# Reviewing a minibinder against a Bradyrhizobium gamma-glutamylcyclotransferase family protein

The starting design is an 80-residue minibinder that rests two helices against a gamma-glutamylcyclotransferase family protein from Bradyrhizobium.

Target sequence: MPHVFVFGTLKRGRPLHKCGLDGALLLGEYRTVERFPLVIAGPWFAPMMFNEPSCGHWITGEVYRIDAYRLQKLDRLESLGKPGNFRVAIDVVPVSLGQTVRAFAYMKSRDLAEAAYHSDLLERYEDDRFVAPWRR

Starting binder sequence: SKEDKKQKKEFLEAFGEMLEAFVEKVKAYLTGAPGALPPAQFASYVEKSTLYMTMLLEPYLEFKARKKARKKASGDDDDD

Predicted complex (target, then binder):
Amino acid sequence: MPHVFVFGTLKRGRPLHKCGLDGALLLGEYRTVERFPLVIAGPWFAPMMFNEPSCGHWITGEVYRIDAYRLQKLDRLESLGKPGNFRVAIDVVPVSLGQTVRAFAYMKSRDLAEAAYHSDLLERYEDDRFVAPWRR
Amino acid sequence: SKEDKKQKKEFLEAFGEMLEAFVEKVKAYLTGAPGALPPAQFASYVEKSTLYMTMLLEPYLEFKARKKARKKASGDDDDD
């Protein structure tokens, strides 16, 4: 069964968590093995991680174990197949003691930031300005 | 139960918010109100909004189904 690492709006208490991951098995809080750039960007204040390993920080997030059906739904939610949206397999470790896990993460190209950056490089998503798609 | 009522309340609040926003956008589009989306953007909005509402609904229906199955297994006939 696939694992997904979520670092943004899919995290517990964040705007897309209920529709994306409600009822899914939470394994805990994890951190990326590689550094990645994470920023708040774009017209809707979205958390965006770019697939540029060795830049930025070790990113803190959450890992869920999901089935293939849920993964397919998450791909649609994250606009996989549209330009600039990617599902990338990365290594993550528990913030506690534990083994490295291979998990999917949803990353974006810098084009989607539209030159609208609203933060420095982040280690963790704590911003609250995200505009949900149904309110746009 | 308390947990059942909490789950129902949380679902209705979240689903209601999405539905209210959806109706507002549809009304704006159909009446040509200020802020109405162009046709292609409106079609995309409808597709994504219905996806979000469906993904919210499915876990809630699964929760209700599991609860009903558990009540039958235990012989408890209390329906919510």

On the binder's first helix, Glu10 and Glu17 form salt bridges with target Lys18 and Arg135, Met18 and Ala21 lie against target Trp134, and Lys25 reaches target Arg136. The second helix runs from Tyr45, also on Trp134, through Lys48, Leu51, Tyr52, Met55 and Leu56 to Glu58, which hydrogen-bonds to target Tyr69.

All structures and outcomes here are computed, so they describe predicted interface quality that no experiment has tested. Each mutant is built on and compared with the template, the best design up to that point.

## Y52F

Binder Tyr52 sits on the second helix among target Leu16, Cys19, Leu77, Pro133 and Trp134. With phenylalanine here, the mutant scores above the starting design and becomes the template. The ring keeps the same neighbors. Since only the hydroxyl is removed, the likely explanation is that this largely nonpolar pocket offers a polar group little in return for burying it.

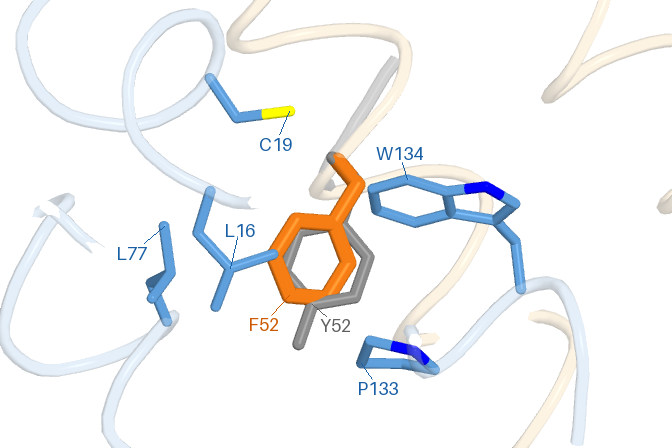
Y52F among target Leu16, Cys19, Leu77, Pro133 and Trp134, with the old side chain in gray, the new one in orange and target residues in blue. Only one of the repeated predictions is pictured each time, with dashes for its possible hydrogen bonds; the text follows the consensus of the predictions, so the two can differ.

## L56D + E58R

On the second helix, binder Leu56 lies against target Lys18, and Glu58 hydrogen-bonds to target Tyr69. The double mutant scores far below the template. No reliable binding pose emerges, so there are no new contacts to read. Putting a charge in place of a packing leucine could be responsible, as could placing arginine near target Lys73.

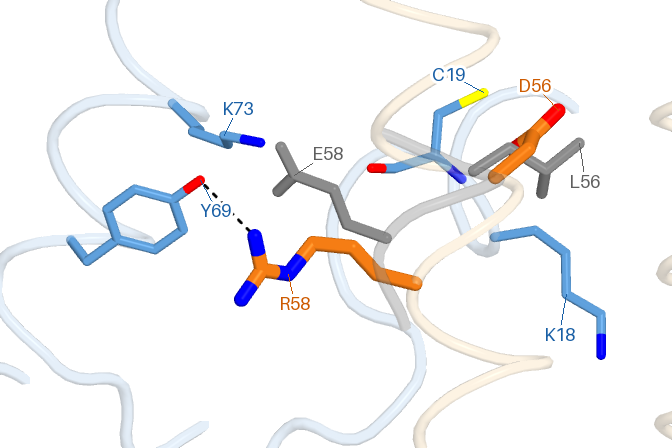
L56D + E58R with target Lys18, Cys19, Tyr69 and Lys73.

## Y45F

Binder Tyr45 both packs against target Trp134 and hydrogen-bonds to its backbone. Removing the hydroxyl leaves the mutant scoring below the template. Phe45 preserves the packing but cannot make the hydrogen bond, which probably accounts for the drop. The same chemical change thus has opposite effects at positions 45 and 52, apparently depending on whether the hydroxyl has a partner.

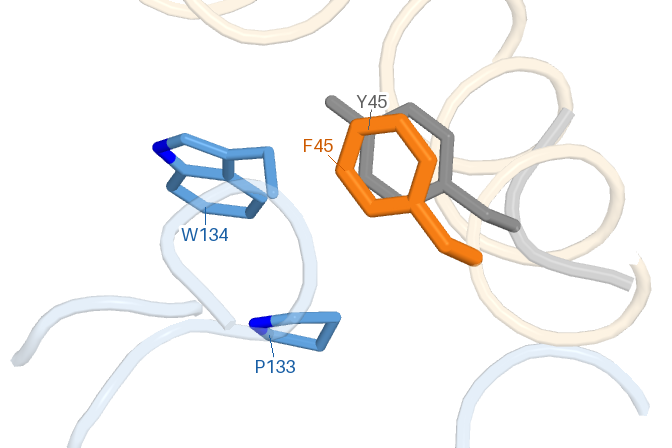
Y45F beside target Pro133 and Trp134.

## F11Y

Phe11, on the binder's first helix, has no consistent contact with the target. The tyrosine mutant scores about level with the template, which stays as it is. Tyr11 reaches target Lys18 and Asp22 and hydrogen-bonds to the latter. Such a bond at the rim may do little more than replace one with water.

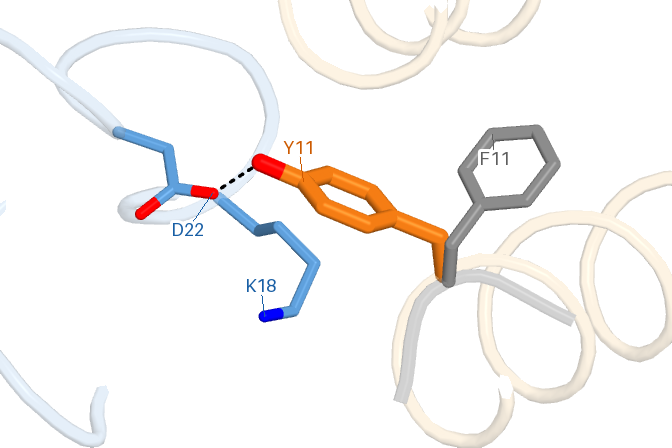
F11Y near target Lys18 and Asp22.

## Y45W

This substitution puts a larger ring in place of binder Tyr45, with its packing and backbone hydrogen bond at target Trp134. The mutant scores on a par with the template and is not kept. Trp45 still packs on Trp134 and bonds to the backbone of target Pro133 instead, while binder Lys48 picks up the backbone of target Arg76. Together with Y45F, this suggests that the position suits an aromatic ring able to donate a hydrogen bond.

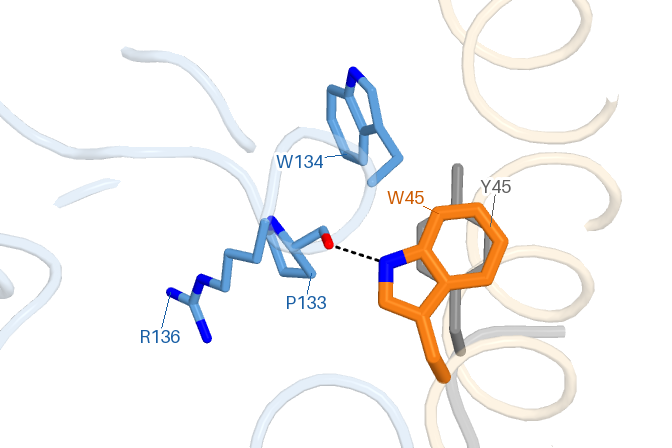
Y45W with target Pro133, Trp134 and Arg136.

## S49L

Binder Ser49, on the second helix, only grazes target Trp134. Leucine scores much the same, so serine stays. The larger side chain also just brushes Trp134, and its extra nonpolar surface seems to go unused.

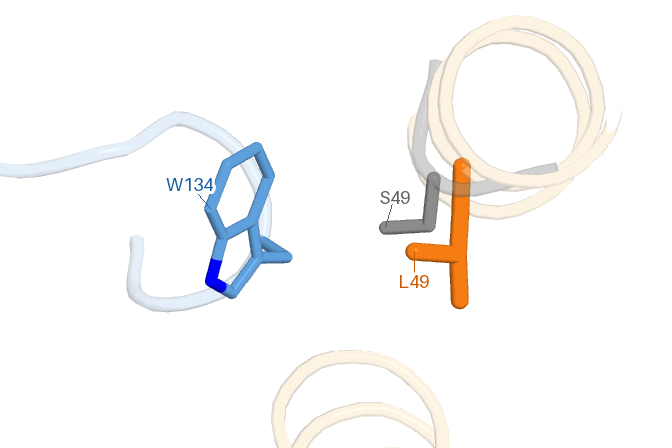
S49L next to target Trp134.

## K25Y + K48E

Binder Lys25 lies along target Arg136 and bonds to its backbone, while binder Lys48 hydrogen-bonds to target Ser79 and the backbone of Leu77. The pair scores even with the template and is set aside. Tyr25 packs against target Arg135 and Arg136 and bonds to the Arg135 backbone, and Glu48 forms a salt bridge with target Lys82. Arg135 also trades its salt bridge with binder Glu17 for one with Glu24. The gains and losses may simply cancel.

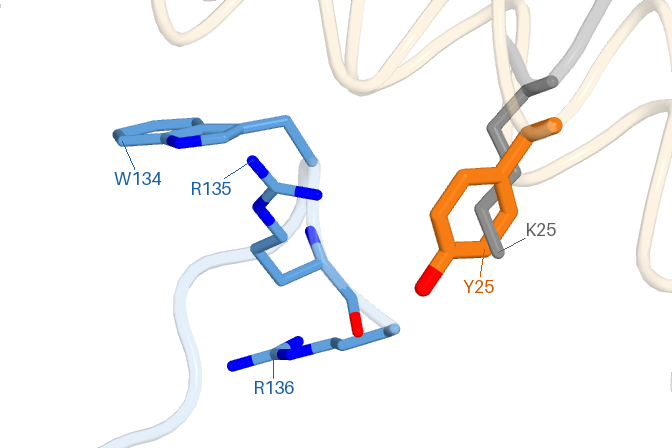
K25Y alongside target Trp134, Arg135 and Arg136.

## K48H + E58Q

These substitutions replace binder Lys48, bonded to target Ser79 and the Leu77 backbone, and binder Glu58, bonded to target Tyr69. The result scores below the template. His48 bonds to target Lys82 in place of the earlier partners, and Gln58 keeps Tyr69. The cost could come from the lost lysine contacts or from removing a negative charge near target Lys73.

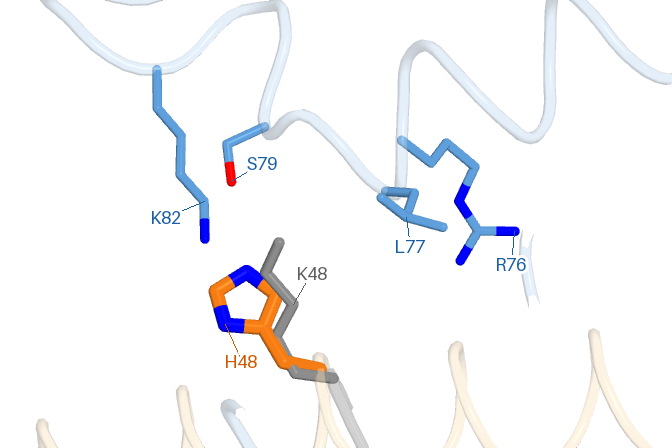
K48H with target Arg76, Leu77, Ser79 and Lys82.

## E17D + P59N

Binder Glu17 packs against target Arg135 and forms a salt bridge with it, while Pro59, on the second helix, has only glancing contact with target Asp22. This mutant scores above the template, and both substitutions are carried forward.

The shorter Asp17 hardly reaches Arg135. Asn59, however, hydrogen-bonds to target Arg70 and to the backbone of target Lys18 and Cys19, and it packs against Asp22. An amide can both donate and accept hydrogen bonds, and removing proline may also ease the helix. Asn59 is the more plausible source of the gain, though neither substitution is tested alone.

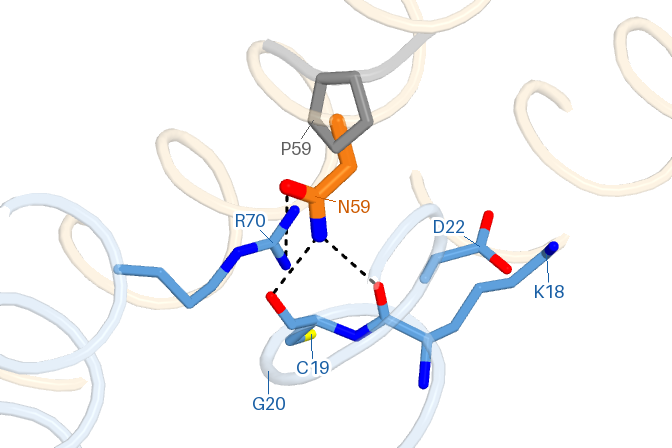
P59N among target Lys18, Cys19, Gly20, Asp22 and Arg70.

## K25Q

In the current template, binder Lys25 hydrogen-bonds to the backbone of target Arg136. Glutamine here scores below the template. It makes only marginal contact with Arg136, perhaps because it is too short to hold the bond.

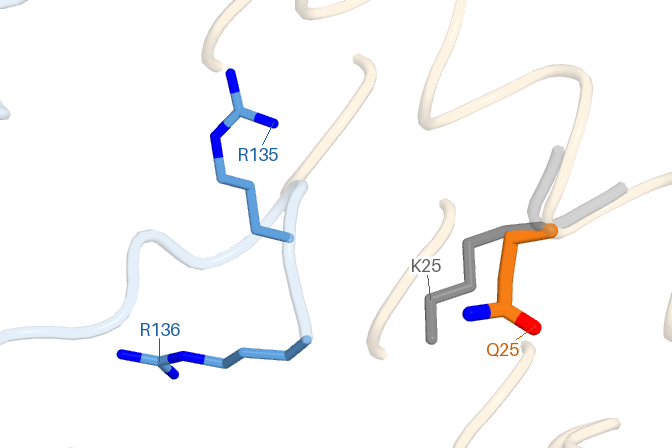
K25Q near target Arg135 and Arg136.

## D17L + R66E

Both binder residues are peripheral: Asp17 skims target Arg135, and Arg66 skims target Gly23. Changing them together gives a mutant that scores far below the template. Neither new residue holds a contact, and binder Asn59 no longer packs against target Asp22. These small changes hardly explain so large a drop, although altered charge around the interface may contribute.

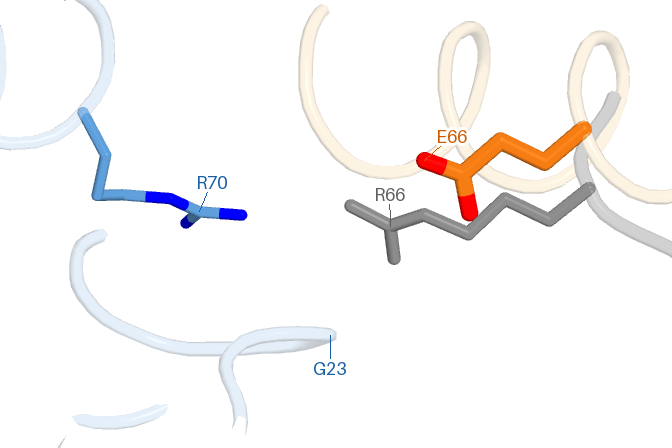
R66E with target Gly23 and Arg70.

## F11Y + F52D

Binder Phe11 has no lasting contact with the target, whereas Phe52 fills the pocket of target Leu16, Cys19, Leu77, Pro133 and Trp134. The mutant scores far below the template.

Tyr11 again reaches target Lys18 and Asp22, but Asp52 keeps only Trp134. Nearby contacts shift too: binder Asp17 gains a bond to Trp134, while Lys48 loses target Ser79 and Met55 loses target Cys19. F11Y alone was neutral on an earlier template, so the likely cause is the small, charged aspartate in a nonpolar pocket.

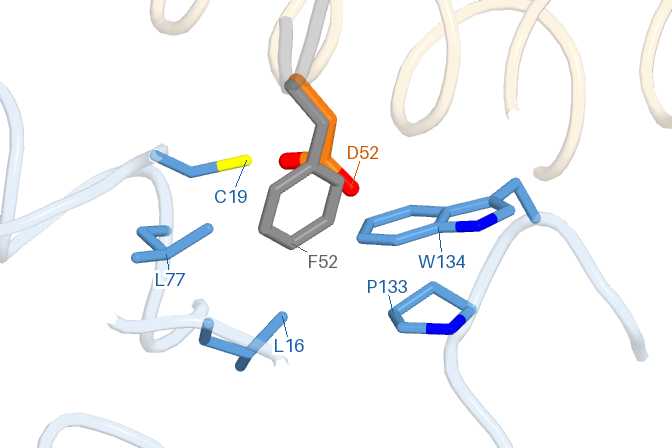
F52D among target Leu16, Cys19, Leu77, Pro133 and Trp134.

## E13D

Glu13, on the binder's first helix, makes no regular contact with the target. Shortening it leaves the mutant scoring about where the template does, and glutamate is retained. Asp13 is also out of contact and carries the same charge, so the target presumably sees little difference.

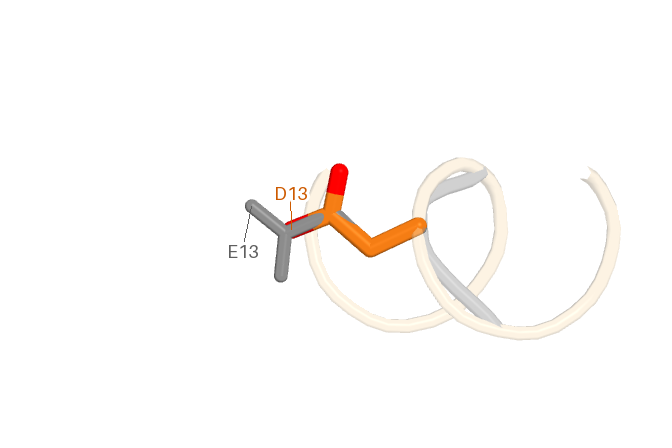
E13D, with no target residue close enough to be drawn.

## D17K + R66F

Binder Asp17 and Arg66, lightly touching target Arg135 and Gly23 respectively, now become lysine and phenylalanine. This combination scores far below the template. Neither new side chain settles on the target. Binder Ala21 loses its packing on target Trp134, while Asn59 gains a bond to target Lys73. Lysine near Arg135 could be repulsive, but both this mutant and D17L + R66E remove the same two residues, so either loss may matter.

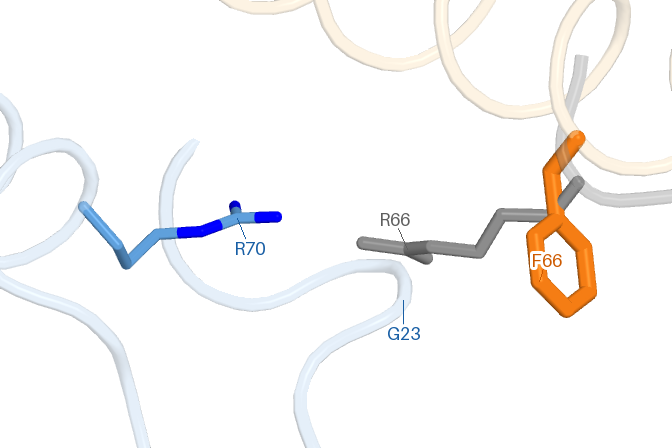
R66F with target Gly23 and Arg70.

## F52E

Glutamate alone replaces binder Phe52 in the pocket of target Leu16, Cys19, Leu77, Pro133 and Trp134. The mutant scores far below the template. Glu52 still touches the last three but loses Leu16 and Cys19, and binder Lys48 gains contact with Pro133. As with aspartate, the acid probably underfills the pocket and is costly to strip of water.

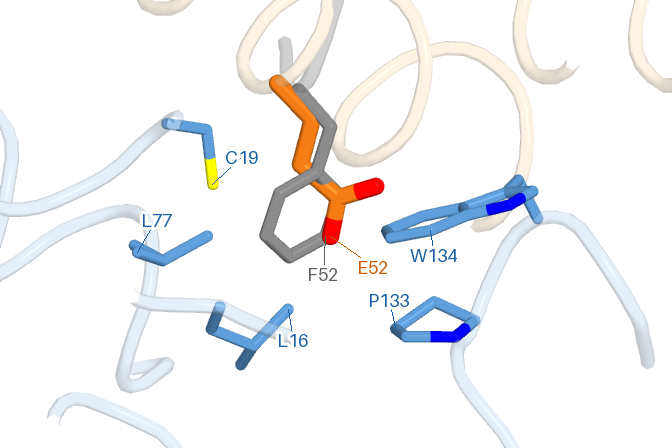
F52E among target Leu16, Cys19, Leu77, Pro133 and Trp134.

## M18K + E58V

Binder Met18 rests on target Trp134, and binder Glu58 now has both a hydrogen bond to target Tyr69 and a salt bridge with Lys73. With both replaced, the design scores far below the template, and the prediction yields no dependable pose. One substitution puts charge at a nonpolar contact. The other removes a charge pair and adds a residue that is poor at forming helices. Either could be damaging.

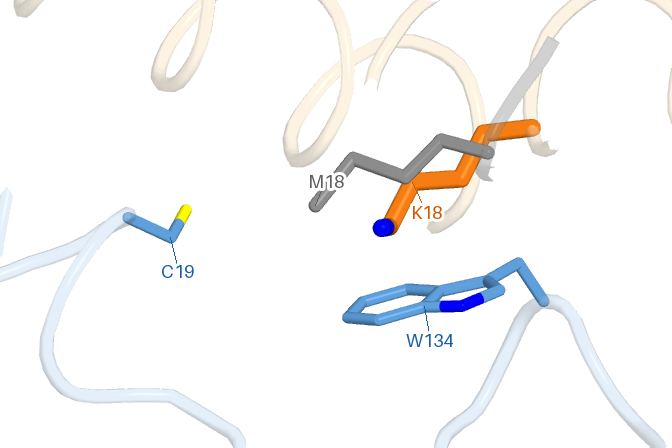
M18K beside target Cys19 and Trp134.

## N59D

Binder Asn59 bonds to target Arg70 and the backbone of target Lys18 and Cys19, and it packs against Asp22. Aspartate, despite its nearly identical shape, scores far below the template.

Asp59 forms salt bridges with target Arg70 and Lys73 but gives up the backbone bonds. Binder Met55 loses target Cys19, Glu58 loses target Tyr69, and Glu10 comes close to the like-charged target Asp22. The site appears to need the amide's hydrogen-bond donor, which a carboxylate lacks, more than it needs extra charge pairs.

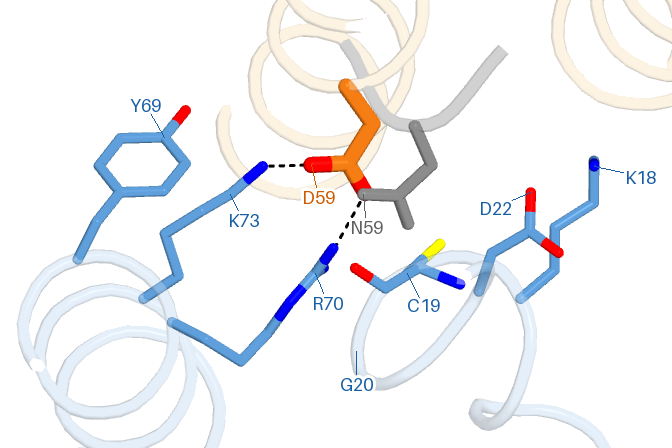
N59D among target Lys18, Cys19, Asp22, Tyr69, Arg70 and Lys73.

## M55A

Binder Met55 lies across target Cys19, Lys73 and Leu77. Trimmed to alanine, it gives a mutant that scores above the template and takes its place.

Ala55 still touches Cys19 and Leu77. Further along the helix, binder Tyr45 gains packing on target Arg136, Lys48 on Pro133 and Ser49 on Trp134. The bonds from Lys48 to the target's Leu77 backbone and from Glu58 to its Tyr69 are lost. The smaller side chain may let the helix settle more snugly.

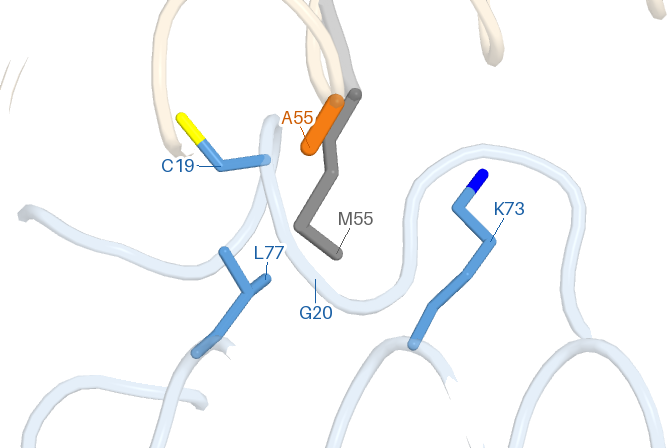
M55A with target Cys19, Gly20, Lys73 and Leu77.

## K25Y

Tyrosine now replaces binder Lys25, still bonded to the backbone of target Arg136, without an accompanying substitution. The mutant scores below the template, so lysine stays.

Tyr25 packs against target Arg135 and Arg136 and bonds to the backbone of both, and binder Asp17 gains a salt bridge with Arg135. However, binder Met18 loses target Cys19 and Tyr45 loses Arg136. The ring may gain its contacts at the expense of the fit elsewhere. Its earlier neutral result came with K48E and a different template.

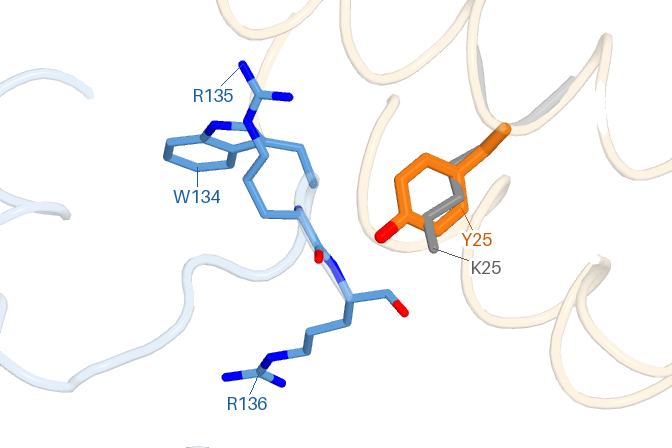
K25Y alongside target Trp134, Arg135 and Arg136.

## The final design

The best design is the M55A mutant, which carries E17D + Y52F + M55A + P59N. It scores far above the starting design, and its interface is predicted with confidence.

Final binder sequence: SKEDKKQKKEFLEAFGDMLEAFVEKVKAYLTGAPGALPPAQFASYVEKSTLFMTALLENYLEFKARKKARKKASGDDDDD

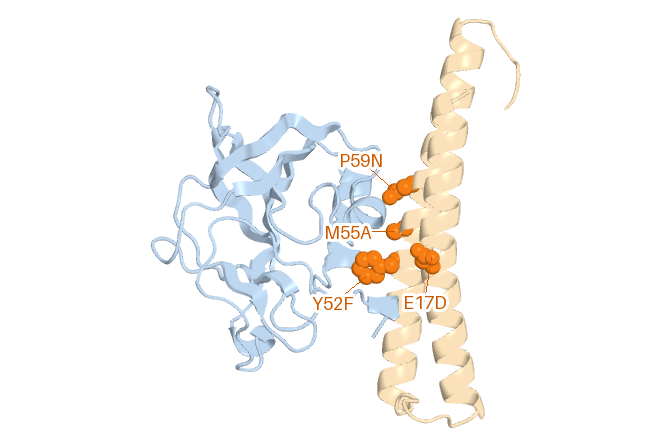
The whole final complex, with the target in pale blue, the binder in pale orange and the side chains that differ from the start as orange spheres.

## What this target wants from a binder

The predictions favor a nonpolar center, with phenylalanine at binder position 52 filling the pocket of target Leu16, Cys19, Leu77, Pro133 and Trp134. Beside it, alanine suits position 55 better than methionine. Binder Leu51 and Leu56 extend this packing, and Met18 and Ala21 help cover target Trp134, though none of these four is varied alone.

Around that center, the models favor hydrogen bonds to the target backbone. Position 45 takes tyrosine or tryptophan, position 59 an asparagine facing target Lys18 and Cys19, and position 25 a lysine reaching target Arg136. Binder Lys48 bonds to target Ser79, while Glu10, Glu58 and Glu62 pair with target Lys18, Lys73 and Arg70 respectively. The individual worth of these side-chain contacts is untested.

The predictions argue against acids at binder positions 52 and 59, phenylalanine at 45, and glutamine or tyrosine alone at 25. Charges at 18 or 56 and joint replacement of Asp17 and Arg66 also warrant caution, although that evidence comes only from double mutants. The substitutions tried at 11, 13 and 49 make little difference alone. Added contacts, even salt bridges, are not enough to improve the predicted interface, and they seem a poor trade when central packing or backbone bonds are lost.